Design review of an antibody Fv against the bacterial RNA-binding protein KhpA

Target sequence: MRYFLELVLQRLIRHPDDVDLRQIEETGHTTFQISVHPEDIGRVIGRNGKTINAIRGVLNAAGSRSDTRVTVQLFENSAA

Starting Fv: VH: QVQLQESGAGLVKPSETLSLTCGVAGGSISDYDWSWIRQPPGKGLEWIGEILILGITRYNPSLKSRVTISVDTSKSQFSLKLSSVTAADTAVYYCARLDEGIRPPPGFDYWGQGTLVTVSS VL: DIQMTQSPSILSASVGDRVTITCRASQSIGKFLAWYQQKPGKAPTLVIYDASTLQSGVPSRFSGTESGTEFTLTISSLQPDDFATYYCQQLHRSHLTFGQGTKLEIK

Predicted starting complex, target first:
């Protein structure tokens, strides 16, 4: 799951030095917290949320093998 | 505005299959997660299952062997089939949208009005 | 599976009262908890998500808090429109579960 997300973010973002990806593992639940540069937030979301929803769909498909719900949280990083 | 409307037969015979459809208006059905939830008369809410983007389904373990949820994006509909029904399956059935937004956790932000299905012996 | 236990089952109160409804999760669920309001003959409506975030259009007299596995819904000054049944729900596991409900009645 994490490796897929890293690959996708590499293709979407223009400010890789401002990316923070945290993974929180709990019983039955995995949370990915993605912080990106404000100029990249729109590229990760996509038109009408289609990109972020596709990312969630793939991650939840992978999580379903282990009966795990996957949450993806997106934040703006104010790194200068 | 998103609007959800349940439809289907309100009376089902024991041992037969309960079949419901939820029509989705005012939004893209392929961009959200959708659930079926039921409420026996005078009782609490019970989650039946969901269908996610990419067609992944998750079901309540107590119902899993009898439940199928599917989506028809061309008709903007998703459906519930519950096989081998008994009187215990008599309930108001709701369809609902799960909104994950940019920063979940989510909640069911839109619900249909509900439809009573009675299983009569 | 996560069992959600609400208390009390029935709460009698008067207009203007401060009321608190409690929901306890059988295991840790983080902040993956929602509260719903349901009036007789109607579908539930979302009141709070993320344990404490008010849904758009919900009056500010509603609030949610969490401490470990205990979650509370508070109405600071009860209005006539608030008499309803309230459900909590966890969204942490694959099997989503509701509490059994709390009926808030006029005294």
């Amino acid at each position: 799951m994490r490796y897929f997300l890293e690959l996708v973010l590499q293709r979407l973002i223009r400010h890789p030095d401002d990316v923070d990806l945290r993974q929180i593992e709990e019983t039955g639940h995995t949370t990915f917290q993605i912080s990106v540069h404000p100029e990249d937030i729109g590229r990760v979301i996509g038109r009408n949320g289609k990109t972020i929803n596709a990312i969630r769909g793939v991650l939840n498909a992978a999580g379903s093998r282990s009966d795990t719900r996957v949450t993806v949280q997106l934040f703006e990083n104010s790194a200068a | 505005q998103v609007q959800l409307q349940e439809s289907g037969a309100g009376l089902v015979k024991p041992s037969e299959t309960l079949s419901l459809t939820c029509g989705v208006a005012g939004g893209s059905i392929s961009d959200y997660d959708w659930s079926w939830i039921r409420q026996p008369p005078g009782k609490g809410l019970e989650w039946i299952g969901e269908i996610l983007i990419l067609g992944i389904t998750r079901y309540n373990p107590s119902l899993k062997s009898r439940v199928t949820i599917s989506v028809d994006t061309s008709k903007s509909q998703f459906s519930l089939k519950l096989s081998s029904v008994t009187a215990a399956d008599t309930a108001v059935y709701y369809c609902a949208r799960l909104d994950e937004g940019i920063r979940p956790p989510p909640g069911f932000d839109y619900w249909g009005q509900g439809t009573l299905v009675t299983v009569s012996s | 599976d996560i069992q959600m236990t609400q208390s009390p089952s029935i709460l009698s109160a008067s207009v203007g009262d401060r009321v608190t409804i409690t929901c306890r999760a059988s295991q840790s669920i983080g902040k993956f908890l929602a509260w719903y309001q349901q009036k007789p003959g109607k579908a539930p409506t979302l009141v709070i998500y993320d344990a404490s975030t008010l849904q758009s259009g919900v009056p500010s007299r509603f609030s949610g808090t969490e401490s470990g596995t205990e979650f509370t819904l508070t109405i600071s000054s009860l209005q006539p429109d608030d008499f309803a049944t309230y459900y909590c729900q966890q969204l942490h596991r694959s099997h989503l579960t509701f509490g059994q409900g709390t009926k808030l009645e006029i005294k």

The site spans a helical face of KhpA and the neighbouring strands. CDR-H2 lies along target N53 to A61, CDR-H3 reaches past R56 to I45 and the T71 to F75 strand, and CDR-L3 meets E26 to H29 and D67 to R69. Binder residues carry a VH or VL label, and all others belong to the target. Numbering is sequential along each chain.

All structures and binding outcomes here come from computation, and none has been measured. Each trial is built on and compared with the reference, the best design up to that point.

1. VH E100D/G101K with VL L91E/S94D ranks far worse than the starting design. In the reference, VH E100 forms a salt bridge with R56, the VH G101 backbone hydrogen-bonds to that arginine, and VL S94 bonds to D67. The variant cannot be placed reliably, so its contacts are unknown. Lysine near R56 and aspartate near D67 could each be repelled by a like charge.

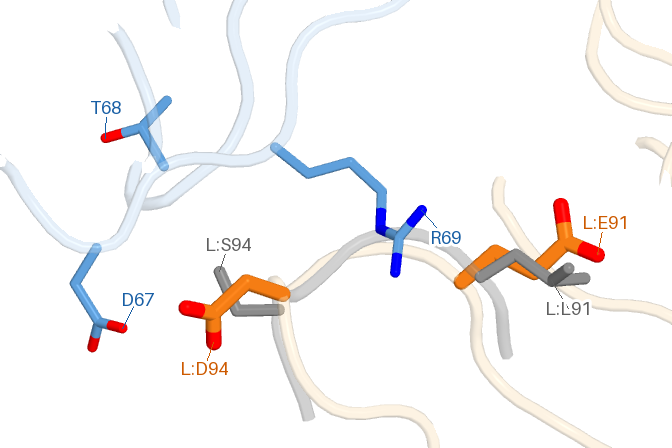
VL L91E/S94D near target D67, T68 and R69, with old side chains in gray, new ones in orange and target residues in blue. Dashes in these pictures mark polar contacts in a single prediction; the text goes by what most predictions agree on, which may be fewer bonds.

2. VH L52I/E100A with VL R93K/L96F scores far below the reference. The original residues touch N60, R56, the T27 loop and R69, respectively. Alanine cannot keep the salt bridge to R56, but with no dependable model of the complex, the loss cannot be traced to one substitution.

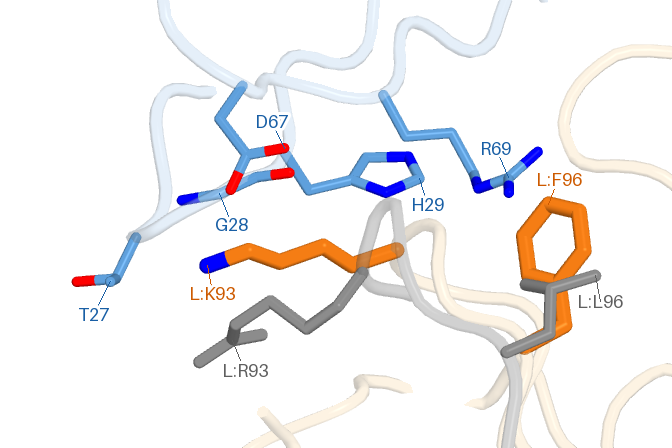
VL R93K/L96F overlaid on the reference pose, near target T27, G28 and R69.

3. With VH E50K and VL L91V, computed binding goes down sharply. VH E50 normally pairs with R69, whereas VL L91 only grazes the target. The variant's binding geometry is uncertain, but a positive charge facing R69 is the likelier cause.

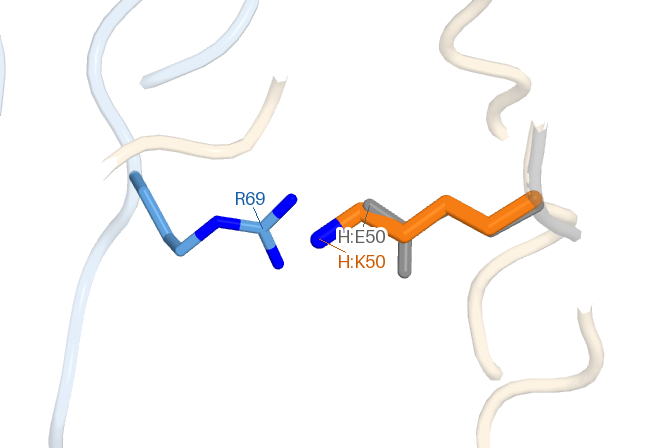
VH E50K overlaid on the reference pose, beside target R69.

4. VL S94T is predicted to bind more tightly and becomes the reference. In CDR-L3, threonine keeps serine's hydrogen bond to D67 and its backbone bond to R69, and adds packing against D67, T68 and R69. The extra methyl group probably fills space without sacrificing the hydroxyl. VH R58 also trades its packing against R69 for bonds to S64 and the N60 backbone.

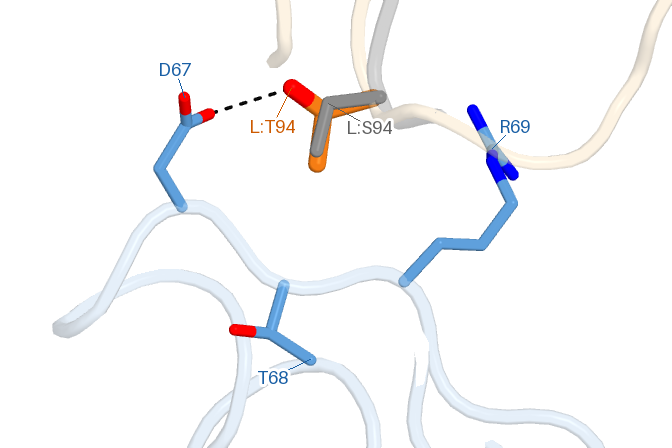
VL S94T beside target D67, T68 and R69.

5. VH I56W is predicted to weaken binding. Both side chains rest against A61 on the target helix, so the large ring gains no new partner. Its bulk may suit this part of CDR-H2 poorly, though the contacts show no clear cause.

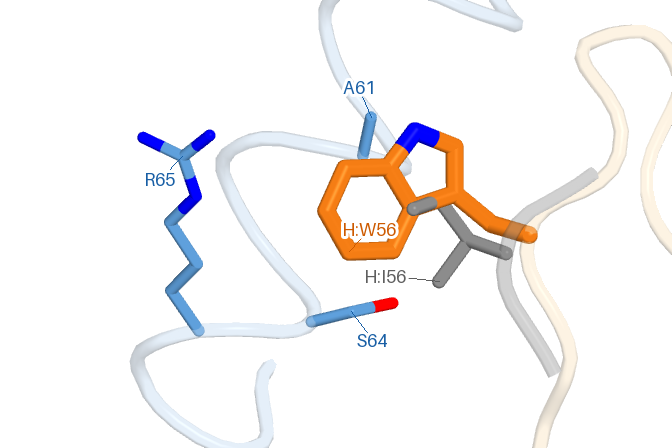
VH I56W with target A61, S64 and R65.

6. VH I56V with VL K31R ranks better, and both substitutions are carried forward. Valine keeps the A61 contact with one carbon fewer, while neither residue at VL 31 in CDR-L1 touches the target consistently. A preference for compactness at VH 56 would fit trial 5, but the contacts do not explain the gain, and either substitution could be responsible.

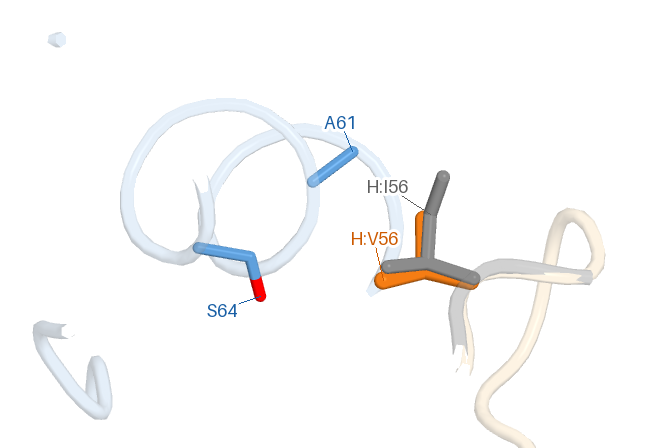
VH I56V with target A61 and S64.

7. VH E100W/I102F with VL L91G/R93H scores below the reference. The CDR-H3 aromatics reach further, tryptophan adding R69 and T71 and phenylalanine adding I52. However, the R56 salt bridge moves from VH 100 to VH D33, the backbone bonds of VH G101, I102 and P104 disappear, and VL 93 lets go of T27. The extra packing may not repay those lost hydrogen bonds.

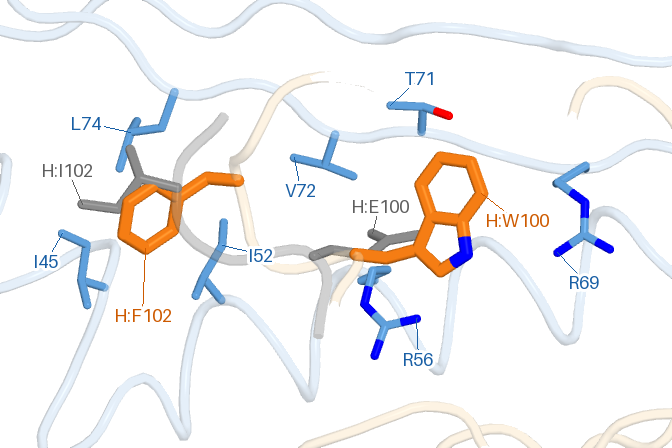
VH E100W/I102F among target I45, I52, R56, R69, T71 and L74.

8. For VH R103E with VL R93S, computed binding goes down. Glutamate lies against Q73, where arginine only brushed L74 and F75, and serine gives up T27 and G28. Although VH E100 gains a salt bridge to R69, VH P104 loses its hold on T71, V72 and Q73, suggesting that CDR-H3 sits less well on the strand.

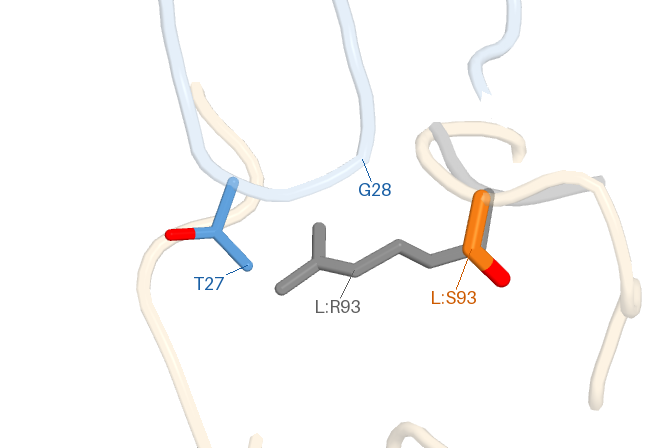
VL R93S beside target T27 and G28.

9. VH P105I/P106I with VL R93S/T94S ranks worse. VH I105 picks up T71, but VH P104 again loses its strand contacts, perhaps because the neighbouring prolines help shape the loop. Serine at VL 94 retains only the bond to D67, undoing the substitution favored in trial 4. Either effect could contribute.

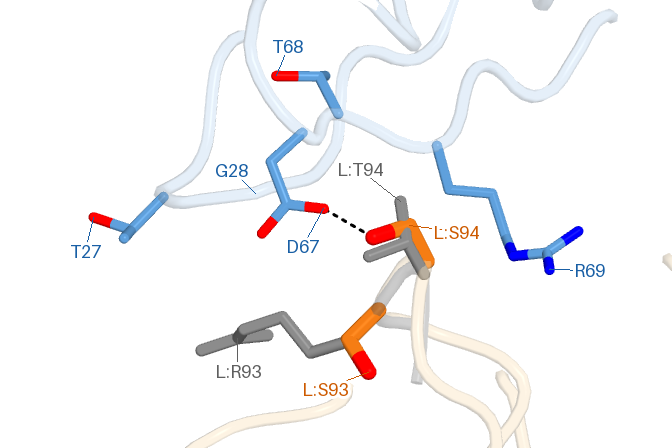
VL R93S/T94S with target T27, G28, D67, T68 and R69.

10. VH L54G/E100Q/I102L with VL G30S scores above the reference and replaces it. Glutamine still lies against R56 without the salt bridge, and leucine keeps the I45 contact and the backbone pairing with L74. Glycine gives up packing against G57 and V58, while VL S30 just reaches E26. Nearby, VH I53 gains contact with R56 and a backbone bond to N60, and VH V56 meets N60 as VH R58 releases it. Removing the VH 54 side chain may let CDR-H2 settle against the helix, but no substitution is tested alone.

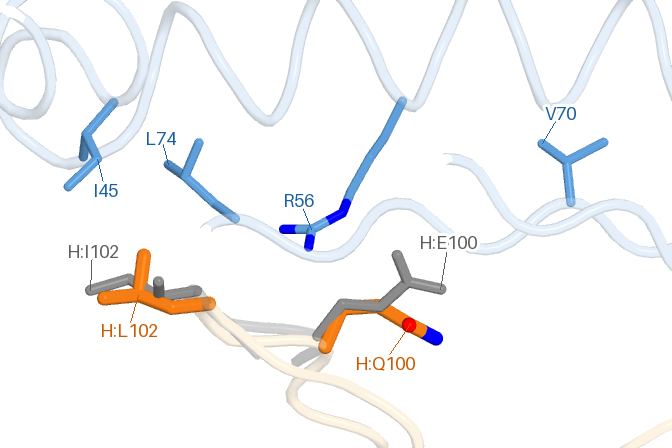
VH E100Q/I102L with target I45, R56, V70 and L74.

11. VH I53R/L102E is predicted to bind more weakly. Arginine keeps contact with N53 but loses R56 and the backbone bond to N60. Glutamate preserves the pairing with L74, yet places a carboxylate against hydrophobic I45. Both positions plausibly prefer nonpolar side chains, although their effects cannot be separated.

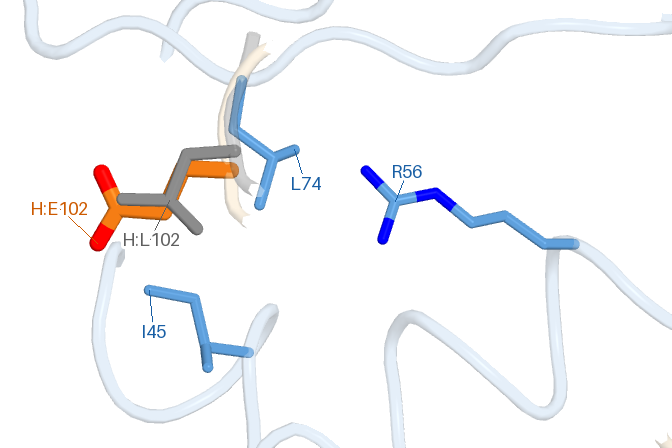
VH L102E with target I45, R56 and L74.

12. VH D31W leaves computed binding about the same and is not kept. In CDR-H1, aspartate's hydrogen bond to N53 gives way to a backbone bond, and the ring lies against N48 and K50. Meanwhile VH I53 and V56 lose their N60 contacts and VH R58 regains its own, so gains and losses may cancel.

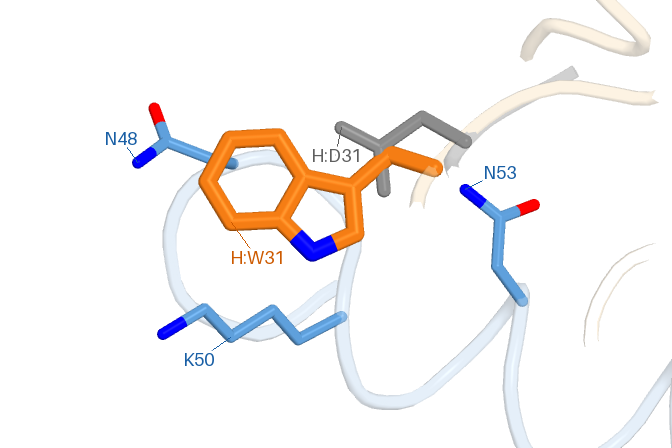
VH D31W beside target N48, K50 and N53.

13. VH L52G/R103E with VL R93S/L96F ranks far worse. Glycine removes the packing against N60, and glutamate loses arginine's contact with F75 and its bond to the L74 backbone. Both VL positions still engage R69, though serine drops T27. Loosening the hold on helix and strand together may explain the size of the fall.

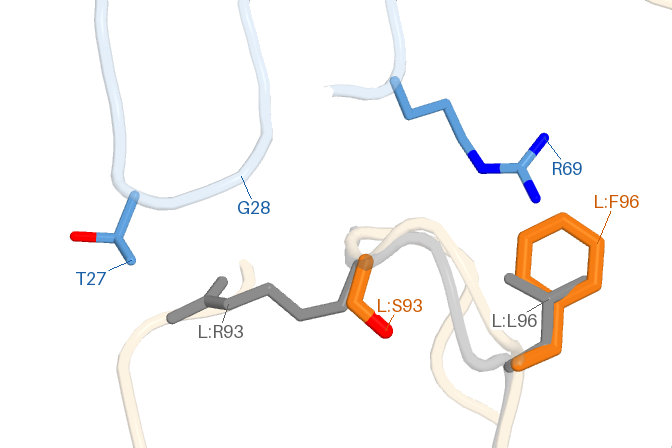
VL R93S/L96F with target T27, G28 and R69.

14. VH L52G/L102I/P104V with VL R93S is predicted to weaken binding. Isoleucine adds packing against L74, but VH 52 again loses N60, and valine only skims Q73 where proline covered T71 to Q73. VH I53 also loses R56 and N60. These losses appear to outweigh the added contacts.

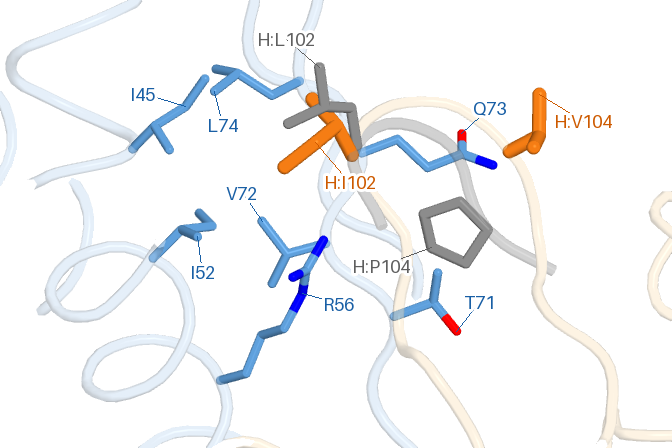
VH L102I/P104V near target I45, T71, V72, Q73 and L74.

15. VH P104H with VL R93D ranks about level with the reference, which stays. Histidine makes no lasting target contact, and aspartate keeps only the backbone bond to R69. A new backbone bond from VH R103 to Q73 may compensate. Losing the proline's contacts is therefore not always costly, which cautions against blaming that alone in trials 8, 9 and 14.

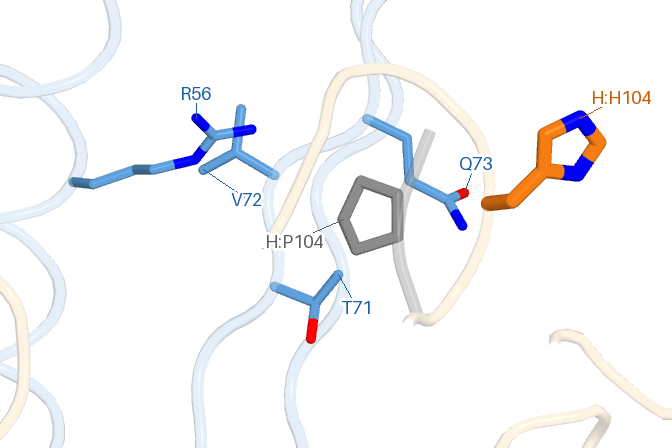
VH P104H with target R56, T71, V72 and Q73.

16. With VH D31Q/L52T/R103V and VL L91H, the design scores far below the reference. Glutamine adds contact with K50, valine touches Q73 and F75 but loses the bond to L74, and histidine remains peripheral. Threonine no longer reaches N60, and VH I53 and V56 lose it too. Disturbed CDR-H2 packing is one plausible contributor.

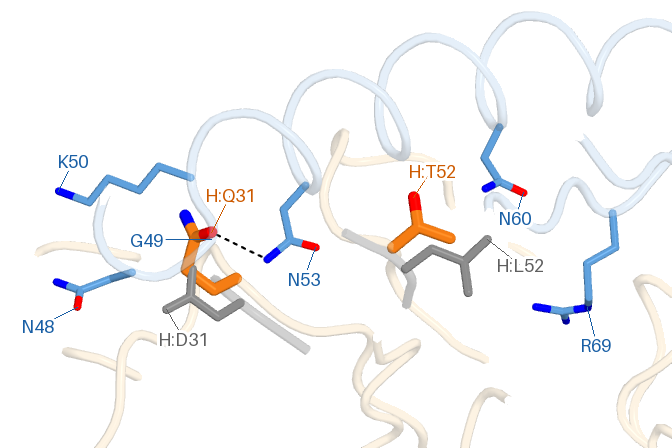
VH D31Q/L52T near target K50, N53 and N60.

17. VL R93S alone makes little difference to computed binding and is not adopted. The T27 contacts disappear, as do some contacts of VL T94 and L96, while the backbone bond from VL 93 to R69 survives. The declines in trials 8, 9, 13 and 14 thus probably depend on the accompanying substitutions.

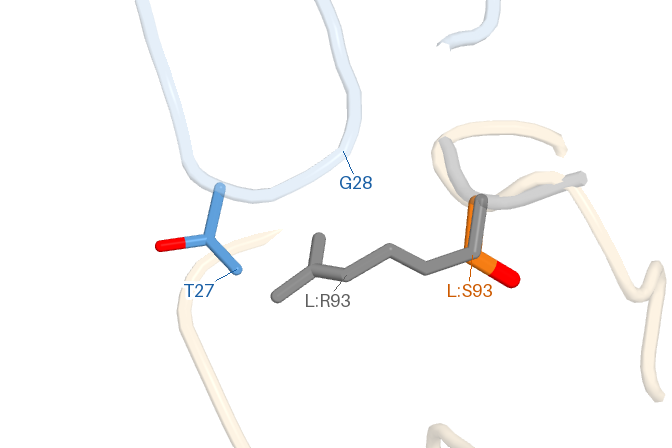
VL R93S next to target T27 and G28.

18. VL R93K scores about the same as the reference, which is retained. Lysine keeps the hydrogen bonds to T27 and R69 but loses the packing against T27. This side chain seems to matter little, making it an unlikely sole cause of the drop in trial 2.

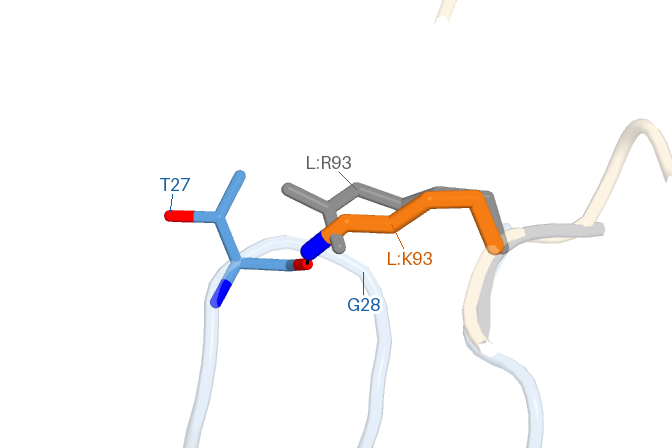
VL R93K next to target T27 and G28.

The best design is that of trial 10, which ranks far better than the start and has a confidently predicted interface. It carries VH L54G/I56V/E100Q/I102L and VL G30S/K31R/S94T.

Final Fv: VH: QVQLQESGAGLVKPSETLSLTCGVAGGSISDYDWSWIRQPPGKGLEWIGEILIGGVTRYNPSLKSRVTISVDTSKSQFSLKLSSVTAADTAVYYCARLDQGLRPPPGFDYWGQGTLVTVSS VL: DIQMTQSPSILSASVGDRVTITCRASQSISRFLAWYQQKPGKAPTLVIYDASTLQSGVPSRFSGTESGTEFTLTISSLQPDDFATYYCQQLHRTHLTFGQGTKLEIK

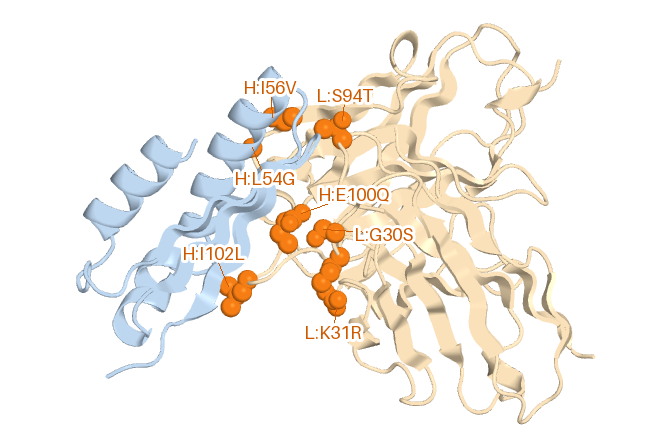
The whole final complex, with the target in pale blue, the binder in pale orange and side chains that differ from the start as orange spheres.

Around target D67 to R69, the predictions favor threonine at VL 94, which combines hydrogen bonding with close packing and is the only gain isolated to one substitution. Acidic VH E50 and aliphatic VL L96 complete the setting for R69. VL F32 and H92 cover the H29 region, though neither is varied.

Along the helix, the favored CDR-H2 has aliphatic VH L52, I53 and V56, with glycine at VH 54. Every variant replacing VH L52 ranks worse or far worse, always alongside other substitutions. In CDR-H3, the predictions favor an aliphatic residue at VH 102 against I45, with its backbone paired to L74, and retaining VH R103 beside F75. Glutamine at VH 100 suggests that a salt bridge to R56 is optional.

VH 31 and VL 93 tolerate the single substitutions tried. The predictions argue against tryptophan at VH 56 and, less directly, against like charges facing R56, D67 or R69, a charge beside I45, and aromatic packing gained at the expense of CDR-H3 backbone hydrogen bonds.